# A nanobody against a DUF1876 domain-containing protein

The starting design is a 120-residue nanobody that lies across the β-strands and adjoining loops of its target, a DUF1876 domain-containing protein from Micromonosporaceae. Nothing here has been assayed: all structures and effects on binding are computed predictions.

Target sequence: MTAMKRWNVEILIGEVDNRTYAEAQLYDEIRDDLVGTGQARLRPDEPDIPEIGDEIAVSRALSELGHRLLVAAAGDLEEATHHHVSLER

Starting nanobody: EVQLVESGGGLVQAGGSLRLSCAASGFTVSNRAMYWYRQAPGKEREWVAAILVAGITFYADSVKGRFTISRDNSKNTVYLQMNSLKPEDTAVYYCNVRKLAGGGLVKDYWGQGTQVTVSS

Backbone model:
């Protein structure tokens, strides 16, 4: 019915010790395992700039989420192809 | 049909301990960030603790070092171990999760809450 869809990704960021942690969760009606995680660690010889830690951790979390989406899409295509091929044969 | 059911509240003397449980159904607790909040009479609901999907935990300053959030994935349950309780910890405690509701809207889901009363 609708030509447009809306997805929601929630990003949670937290800092413990010298590490920034991020989690990016894609909200879906059926799948509840679409989450990517990432972290950033400040090395002893680097400046402590909080925005950089956030950016790195979030970038890594979003990259993992993107990969999980691609894997999910590949799995869905294989399932549909097997069903289609089975019915045609 | 997300459901959250808290339990373990009660009356305890200051300095005592309680362990709260949040039994979840309709989703897998290890796939979501899970939260504890509390609400004292006449006050706004306030965040207490969080456990992220990766298992990393965060706490409000007022409870840090005294409270521990954890989960047992085999029981689909989240816990709040509360030690060194103070009268100011008296509140109804709620667990919380955010999930997609119909229409593309993300909604907060809450349990019924469990009362914790700390006497001096």
């Amino acid at each position: 019915m609708t030509a447009m869809k809306r997805w929601n990704v929630e990003i949670l960021i937290g800092e413990v010790d010298n590490r920034t942690y991020a989690e990016a969760q894609l909200y879906d009606e059926i799948r509840d395992d679409l989450v990517g995680t990432g972290q950033a660690r400040l090395r002893p010889d680097e400046p402590d700039i909080p925005e950089i830690g956030d950016e790195i951790a979030v970038s890594r979390a979003l990259s993992e989420l993107g990969h999980r989406l691609l894997v999910a899409a590949a799995g869905d295509l294989e399932e549909a192809t097997h069903h289609h091929v089975s019915l045609e044969r | 049909e997300v459901q959250l059911v808290e339990s373990g509240g009660g009356l305890v003397q200051a300095g005592g301990s309680l362990r709260l449980s949040c039994a979840a159904s309709g989703f897998t607790v290890s796939n979501r960030a899970m939260y504890w909040y509390r609400q004292a009479p006449g006050k706004e609901r306030e965040w207490v603790a969080a456990i992220l999907v990766a298992g990393i935990t965060f706490y409000a300053d007022s409870v840090k070092g005294r409270f521990t959030i954890s989960r047992d994935n085999s029981k689909n349950t989240v816990y709040l171990q509360m030690n060194s309780l103070k009268p100011e910890d008296t509140a109804v405690y709620y667990c919380n999760v955010r999930k997609l509701a119909g229409g593309g809207l993300v909604k907060d889901y809450w349990g019924q809450g469990t009362q914790v009363t700390v006497s001096s």

Residues are numbered sequentially along each chain, not by an antibody scheme. All three of the binder's complementarity-determining regions (CDRs) take part. In CDR1, Thr28, Asn31 and Arg32 form hydrogen bonds around the target's Gln25 and Asp32. CDR2 bonds through its backbone to target Glu23, while its Ile56 rests against target Tyr21 and its Phe58 covers target Gly14 to Val16. In CDR3, Arg98 forms a salt bridge with target Glu10 and joins Leu100 and Val106 around target Tyr27.

Each variant is made from, and compared with, the best design so far, called the template.

## 1. L100P and G104S

The binder is altered by L100P and G104S, both in CDR3. Its predicted grip on the target stays about as it was.

Proline covers the same target residues as leucine: Tyr27, Asp28 and Glu29. Ser104 keeps glycine's backbone hydrogen bond to target Asn8 and also reaches Arg6, while the backbone of binder Gly102 and Gly103 now bonds to target Glu29. These additions bring no clear benefit, and the starting design remains the template.

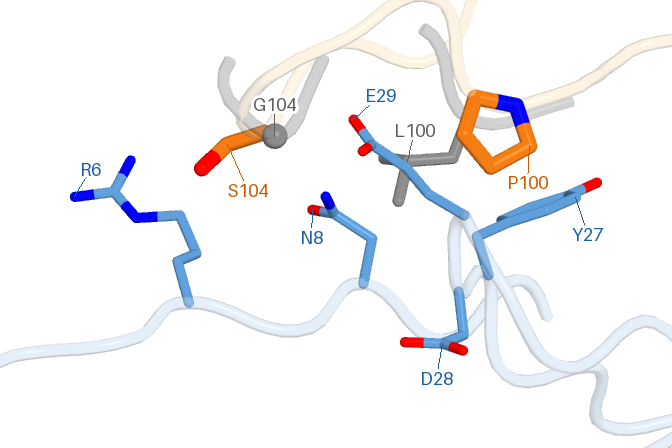
L100P and G104S beside target Arg6, Asn8 and Tyr27 to Glu29, with old side chains gray, new ones orange and target residues blue. Each close-up shows one of several predicted models, with close polar atoms joined by dashes; only those that persist from model to model count as bonds in the text.

## 2. T28G and R32A

For the variant with T28G and R32A in CDR1, the predicted affinity declines.

Gly28 loses threonine's backbone hydrogen bond to target Asp32. Alanine cannot replace arginine's side-chain bond to target Gln25 and only grazes that residue. A new salt bridge from binder Lys99 to target Asp33 apparently fails to compensate. Either change could be responsible, and neither is kept.

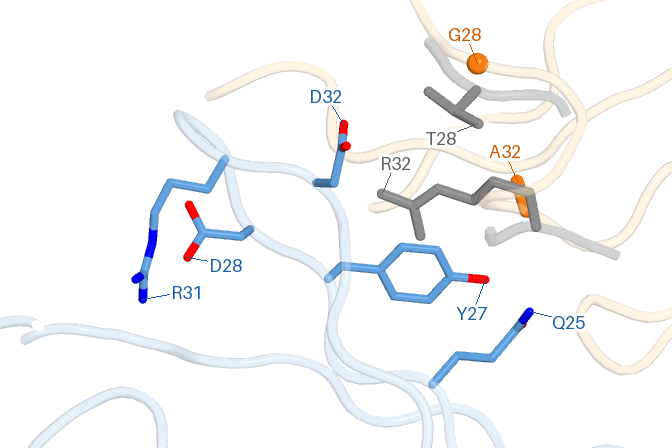
T28G and R32A with target Gln25, Tyr27, Asp28, Arg31 and Asp32.

## 3. G103P

G103P, in CDR3, is expected to improve binding.

Gly103 has no lasting contact with the target, and proline merely brushes target Glu29. Elsewhere, however, binder Arg32 and Lys99 both gain salt bridges to target Asp32. Proline restricts backbone rotation, so it may favor a loop shape that suits the interface. G103P enters the template.

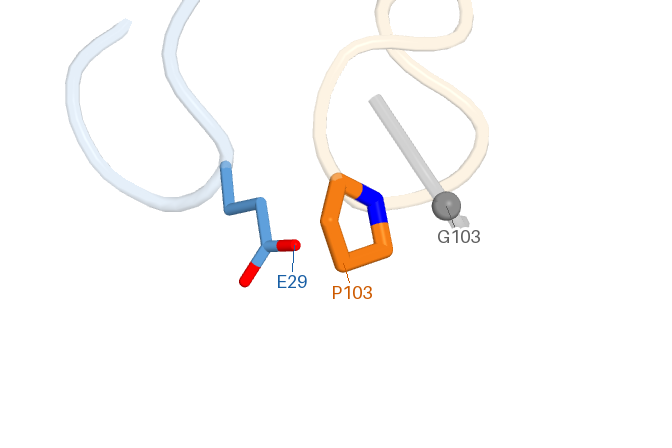
G103P beside target Glu29.

## 4. T28V and R98W

With T28V in CDR1 and R98W in CDR3, the binder is predicted to be far inferior.

In the template, Thr28 only skims target Asp32, whereas Arg98 lies against target Glu10 and pairs with its charge. Tryptophan is bulky and neutral and cannot form that salt bridge, which makes it the likelier cause. The variant cannot be placed reliably on the target, so its contacts are unknown. Both changes are dropped.

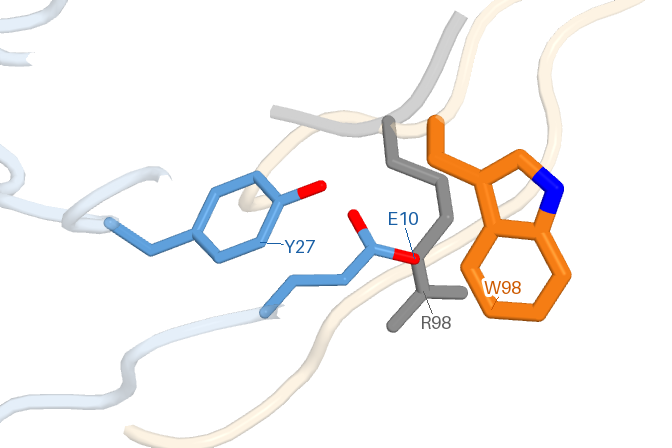
R98W with target Glu10 and Tyr27.

## 5. T28G and F58Y

The substitutions T28G in CDR1 and F58Y in CDR2 reduce the computed affinity for the target.

Gly28 gives up threonine's light touch on target Asp32. Tyr58 still covers target Gly14 and Val16 but leaves Glu15, and binder Arg98 no longer nestles against target Glu10. The added hydroxyl finds no hydrogen-bond partner on the target and may shift the ring, although its effect cannot be separated from that of T28G. The template stands.

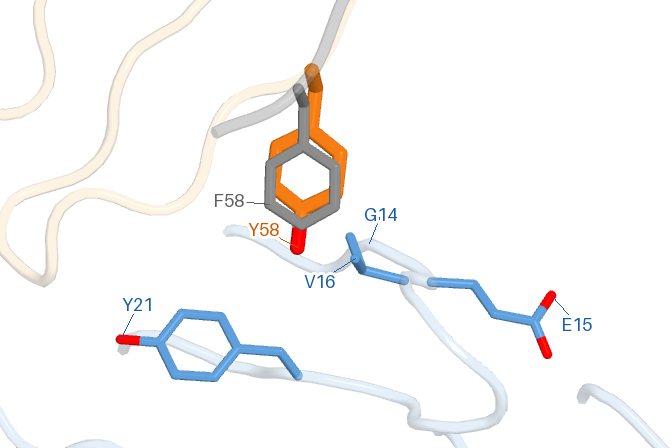
F58Y with target Gly14, Glu15, Val16 and Tyr21.

## 6. V106S

V106S in the binder's CDR3 greatly weakens predicted binding to the target.

Valine sits against target Asn8 and the aromatic ring of Tyr27. With the smaller, polar serine, no dependable binding position emerges. Because this change comes alone, the loss can be assigned to position 106, where nonpolar bulk appears to be needed. Valine stays.

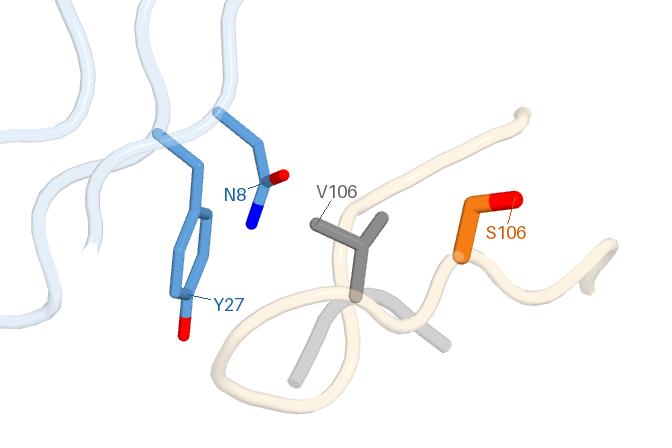
V106S with target Asn8 and Tyr27.

## 7. R32N and I56D

The binder is altered by R32N in CDR1 and I56D in CDR2. Its modelled grip is thereby much loosened.

Arg32 bonds to target Gln25 and to both the backbone and the charge of target Asp32, a span that the short, neutral asparagine is unlikely to cover. Aspartate replaces a hydrophobic contact against target Tyr21 with a negative charge on an already acidic surface. Either could explain why the variant's placement becomes uncertain, and neither is retained.

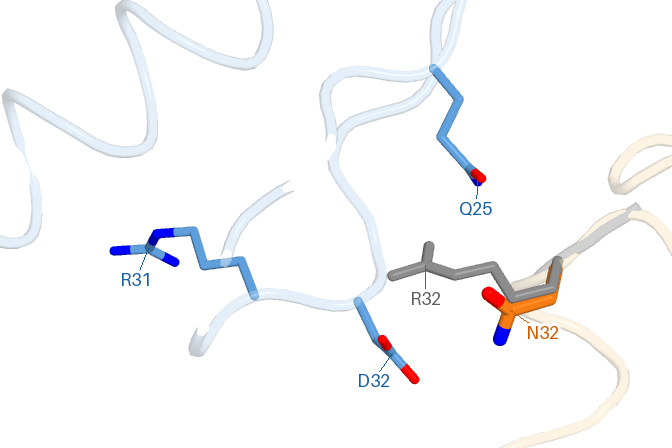
R32N, laid onto the template's pose, with target Gln25, Arg31 and Asp32.

## 8. A54Q and R98W

For the variant with A54Q in CDR2 and R98W in CDR3, the computed affinity falls steeply.

Gln54 keeps alanine's backbone bond to target Glu23, adds a hydrogen bond to the backbone of Ala22 and touches Thr37. Trp98 loses the salt bridge and makes only glancing contact with target Glu10 and Tyr27. Since position 54 gains contacts and R98W also features in variant 4, suspicion falls on the tryptophan. The pair is discarded.

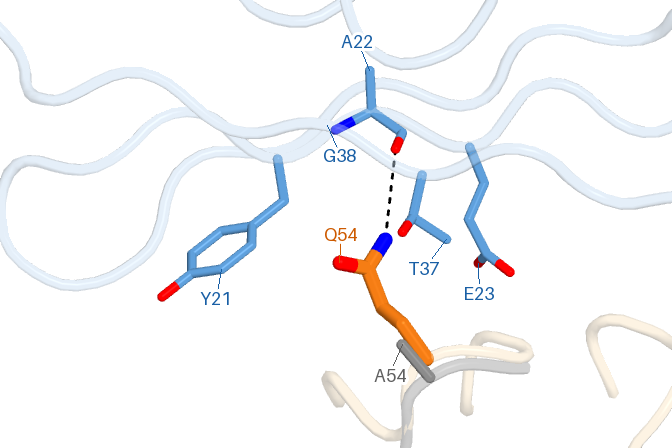
A54Q with target Tyr21, Ala22, Glu23, Thr37 and Gly38.

## 9. Y35S and V53F

Y35S in CDR1 and V53F in CDR2 together make little difference to predicted binding.

Serine gives up tyrosine's marginal contact with target Leu12. Phe53 preserves the backbone bond to target Glu23 and the contact with target Val35, but no longer rests against Glu23. Binder Leu100 also slips off target Tyr27. These losses seem tolerable, but with nothing gained the template is unchanged.

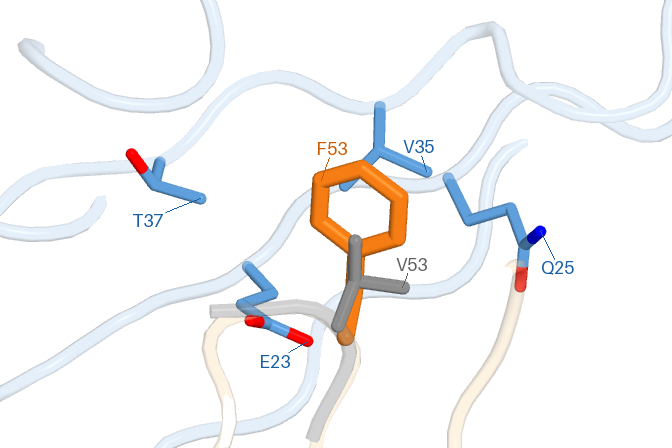
V53F with target Glu23, Gln25, Val35 and Thr37.

## 10. R98N and V106K

With R98N and V106K installed in CDR3, the binder is expected to be much poorer.

Asparagine lacks the charge that pairs with target Glu10, and lysine puts a charged, flexible chain where valine meets target Asn8 and Tyr27. No trustworthy arrangement of the complex results. The outcome agrees with earlier losses involving these positions, without apportioning the damage. Neither change is adopted.

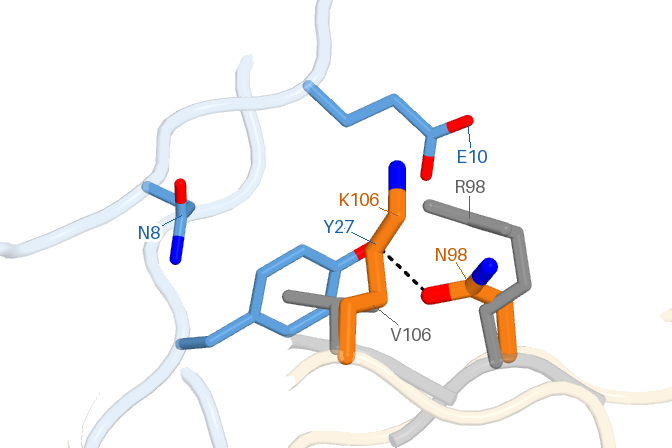
R98N and V106K with target Asn8, Glu10 and Tyr27.

## 11. A54Q and K99G

The substitutions A54Q in CDR2 and K99G in CDR3 enhance the predicted affinity.

Gln54 extends against target Tyr21 and Thr37, adding hydrogen bonds to Glu23 and the Ala22 backbone. Its amide suits this polar stretch of strand. Gly99 forfeits lysine's salt bridge to target Asp32 and just reaches Tyr27.

CDR1 adjusts as well. Thr28 gains a hydrogen bond to target Asp32, Arg32 loses its salt bridge there but meets target Tyr27, and Asn31 loses its backbone bond to target Gln25. Glutamine's contacts are a plausible source of the gain, but the credit belongs to the pair, and both enter the template.

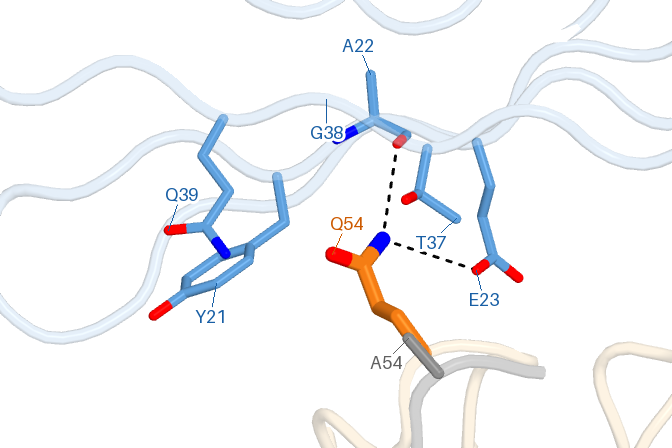
A54Q with target Tyr21 to Glu23 and Thr37 to Gln39.

## 12. L100F

L100F in the binder's CDR3 leaves predicted binding essentially as it is.

Phenylalanine keeps leucine's contacts with target Asp28 and Glu29 but not Tyr27. Binder Arg98 now touches Tyr27 instead, and binder Val53 reaches target Thr37. The exchange appears to be even, so the template keeps leucine.

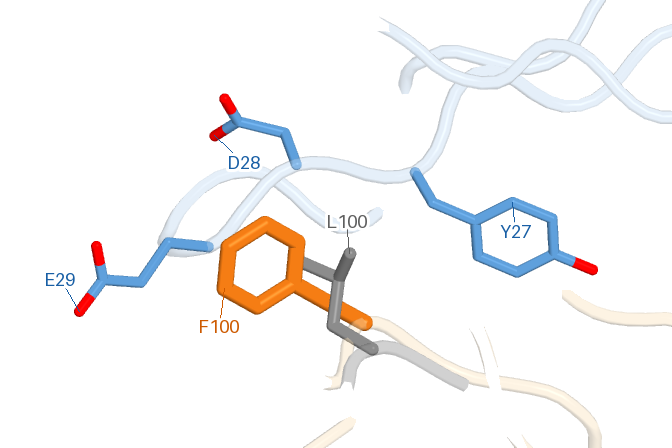
L100F with target Tyr27, Asp28 and Glu29.

## 13. G104V

The binder is altered by G104V in CDR3. Its computed grip is thereby loosened.

Valine retains the backbone bond to target Asn8 and adds contact with Arg6, while binder Arg32 no longer lies against target Gln25. Serine also reaches Arg6 in variant 1, with no overall penalty, so that contact is an unlikely cause. Valine's branched side chain may instead strain the loop. Glycine is retained.

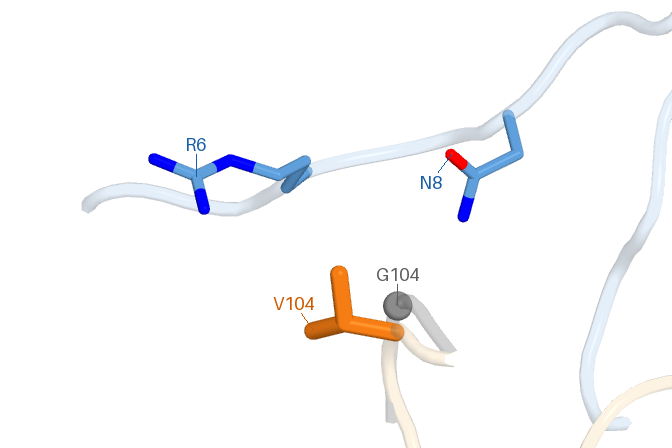
G104V with target Arg6 and Asn8.

## 14. I56V and L100P

For the variant with I56V in CDR2 and L100P in CDR3, the predicted affinity improves.

The shorter Val56 stays against target Tyr21 but releases Val16, and Pro100 covers target Tyr27 to Glu29 as leucine does. Binder Val53 gains target Thr37 and binder Arg98 gains target Tyr27. The same gains accompany the neutral L100F, however, so contacts alone do not explain the result. Proline may stiffen CDR3 usefully, though neither change is tested alone. Both are carried forward.

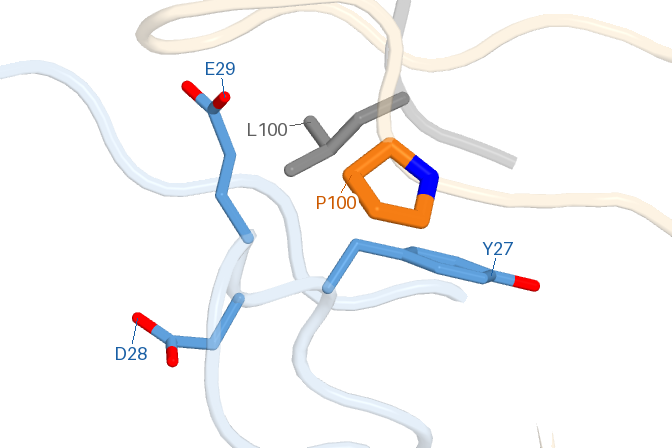
L100P with target Tyr27, Asp28 and Glu29.

## 15. T28I and L52R

T28I in CDR1 and L52R in CDR2 are expected to impair binding severely.

Isoleucine lacks the hydroxyl with which Thr28 now bonds to target Asp32. Leu52 lies against target Glu23, and although arginine might seem a natural partner for glutamate, its long side chain may not fit there. The variant has no well-defined position on the target, so neither explanation can be confirmed. The template stands.

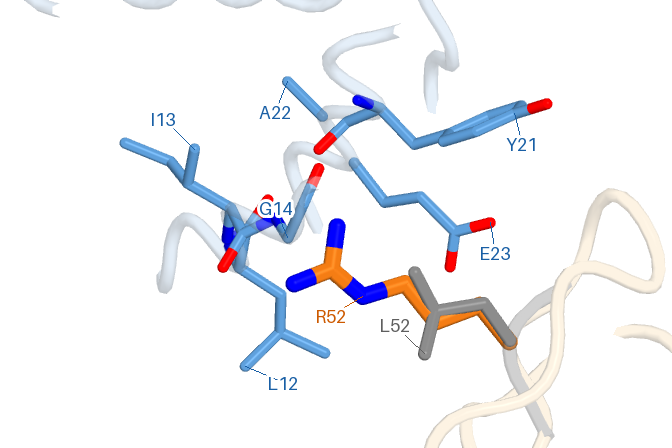
L52R, laid onto the template's pose, with target Leu12 to Gly14 and Tyr21 to Glu23.

## 16. V53Y and R98D

With V53Y in CDR2 and R98D in CDR3, the binder is predicted to be far weaker.

Aspartate sets a negative charge where arginine pairs with target Glu10, probably turning attraction into repulsion. Tyrosine may crowd valine's site among target Glu23, Val35 and Thr37, but phenylalanine is accommodated in variant 9, so the charge reversal is the stronger suspect. The complex cannot be modelled with assurance, and both changes are dropped.

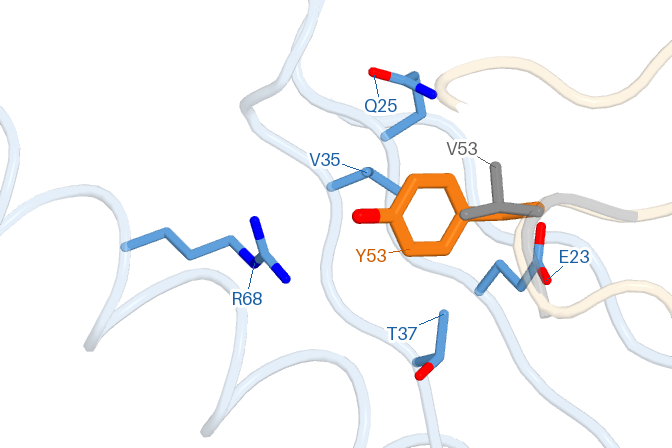
V53Y, laid onto the template's pose, with target Glu23, Gln25, Val35, Thr37 and Arg68.

## 17. L105Y

The L105Y substitution in CDR3 is roughly neutral with respect to predicted affinity.

Leucine and tyrosine alike only graze target Asn8. This side chain seems to contribute little to the interface, and the template keeps leucine.

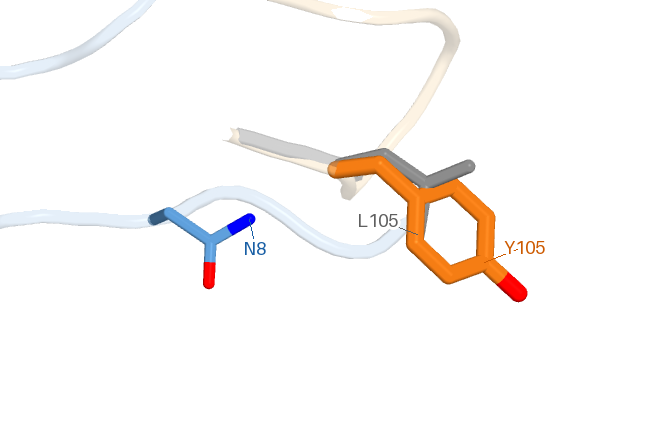
L105Y beside target Asn8.

## The resulting design and what the target favors

The best design is variant 14, which carries A54Q, I56V, K99G, L100P and G103P. It is predicted to bind far better than the starting nanobody, and its interface is modelled with confidence.

Final nanobody: EVQLVESGGGLVQAGGSLRLSCAASGFTVSNRAMYWYRQAPGKEREWVAAILVQGVTFYADSVKGRFTISRDNSKNTVYLQMNSLKPEDTAVYYCNVRGPAGPGLVKDYWGQGTQVTVSS

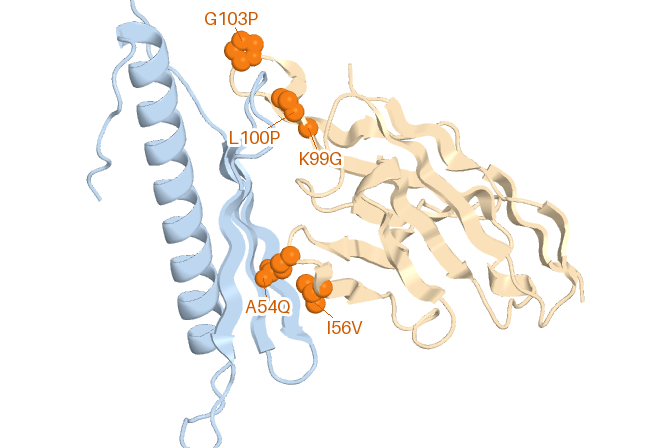
The final complex, with the target pale blue, the binder pale orange and the side chains that differ from the start as orange spheres.

In CDR3, the predictions favor a compact hydrophobic residue at 106 against target Asn8 and Tyr27, and arginine at 98 to pair with target Glu10. Every variant lacking Arg98 fares far worse, though each carries a second change. Proline is favored at 103 and glycine suffices at 104. Pro100 and Gly99 each belong to an improving pair.

In CDR2, they favor backbone bonding from positions 53 and 54 to target Glu23, with glutamine at 54 extending the polar network. Nonpolar Leu52, Val53, Val56 and Phe58 cover the surrounding strands. In CDR1, they favor retaining the hydrogen-bonding Thr28, Asn31 and Arg32 around target Gln25 and Asp32, although Asn31 is never varied and the others change only in pairs.

The predictions argue most directly against serine at 106 and valine at 104. Paired changes also warn against removing or reversing the charge at 98, shortening Arg32, replacing Thr28, and introducing charge at 52, 56 or 106. Larger aromatic side chains at 100 or 105 bring no predicted advantage.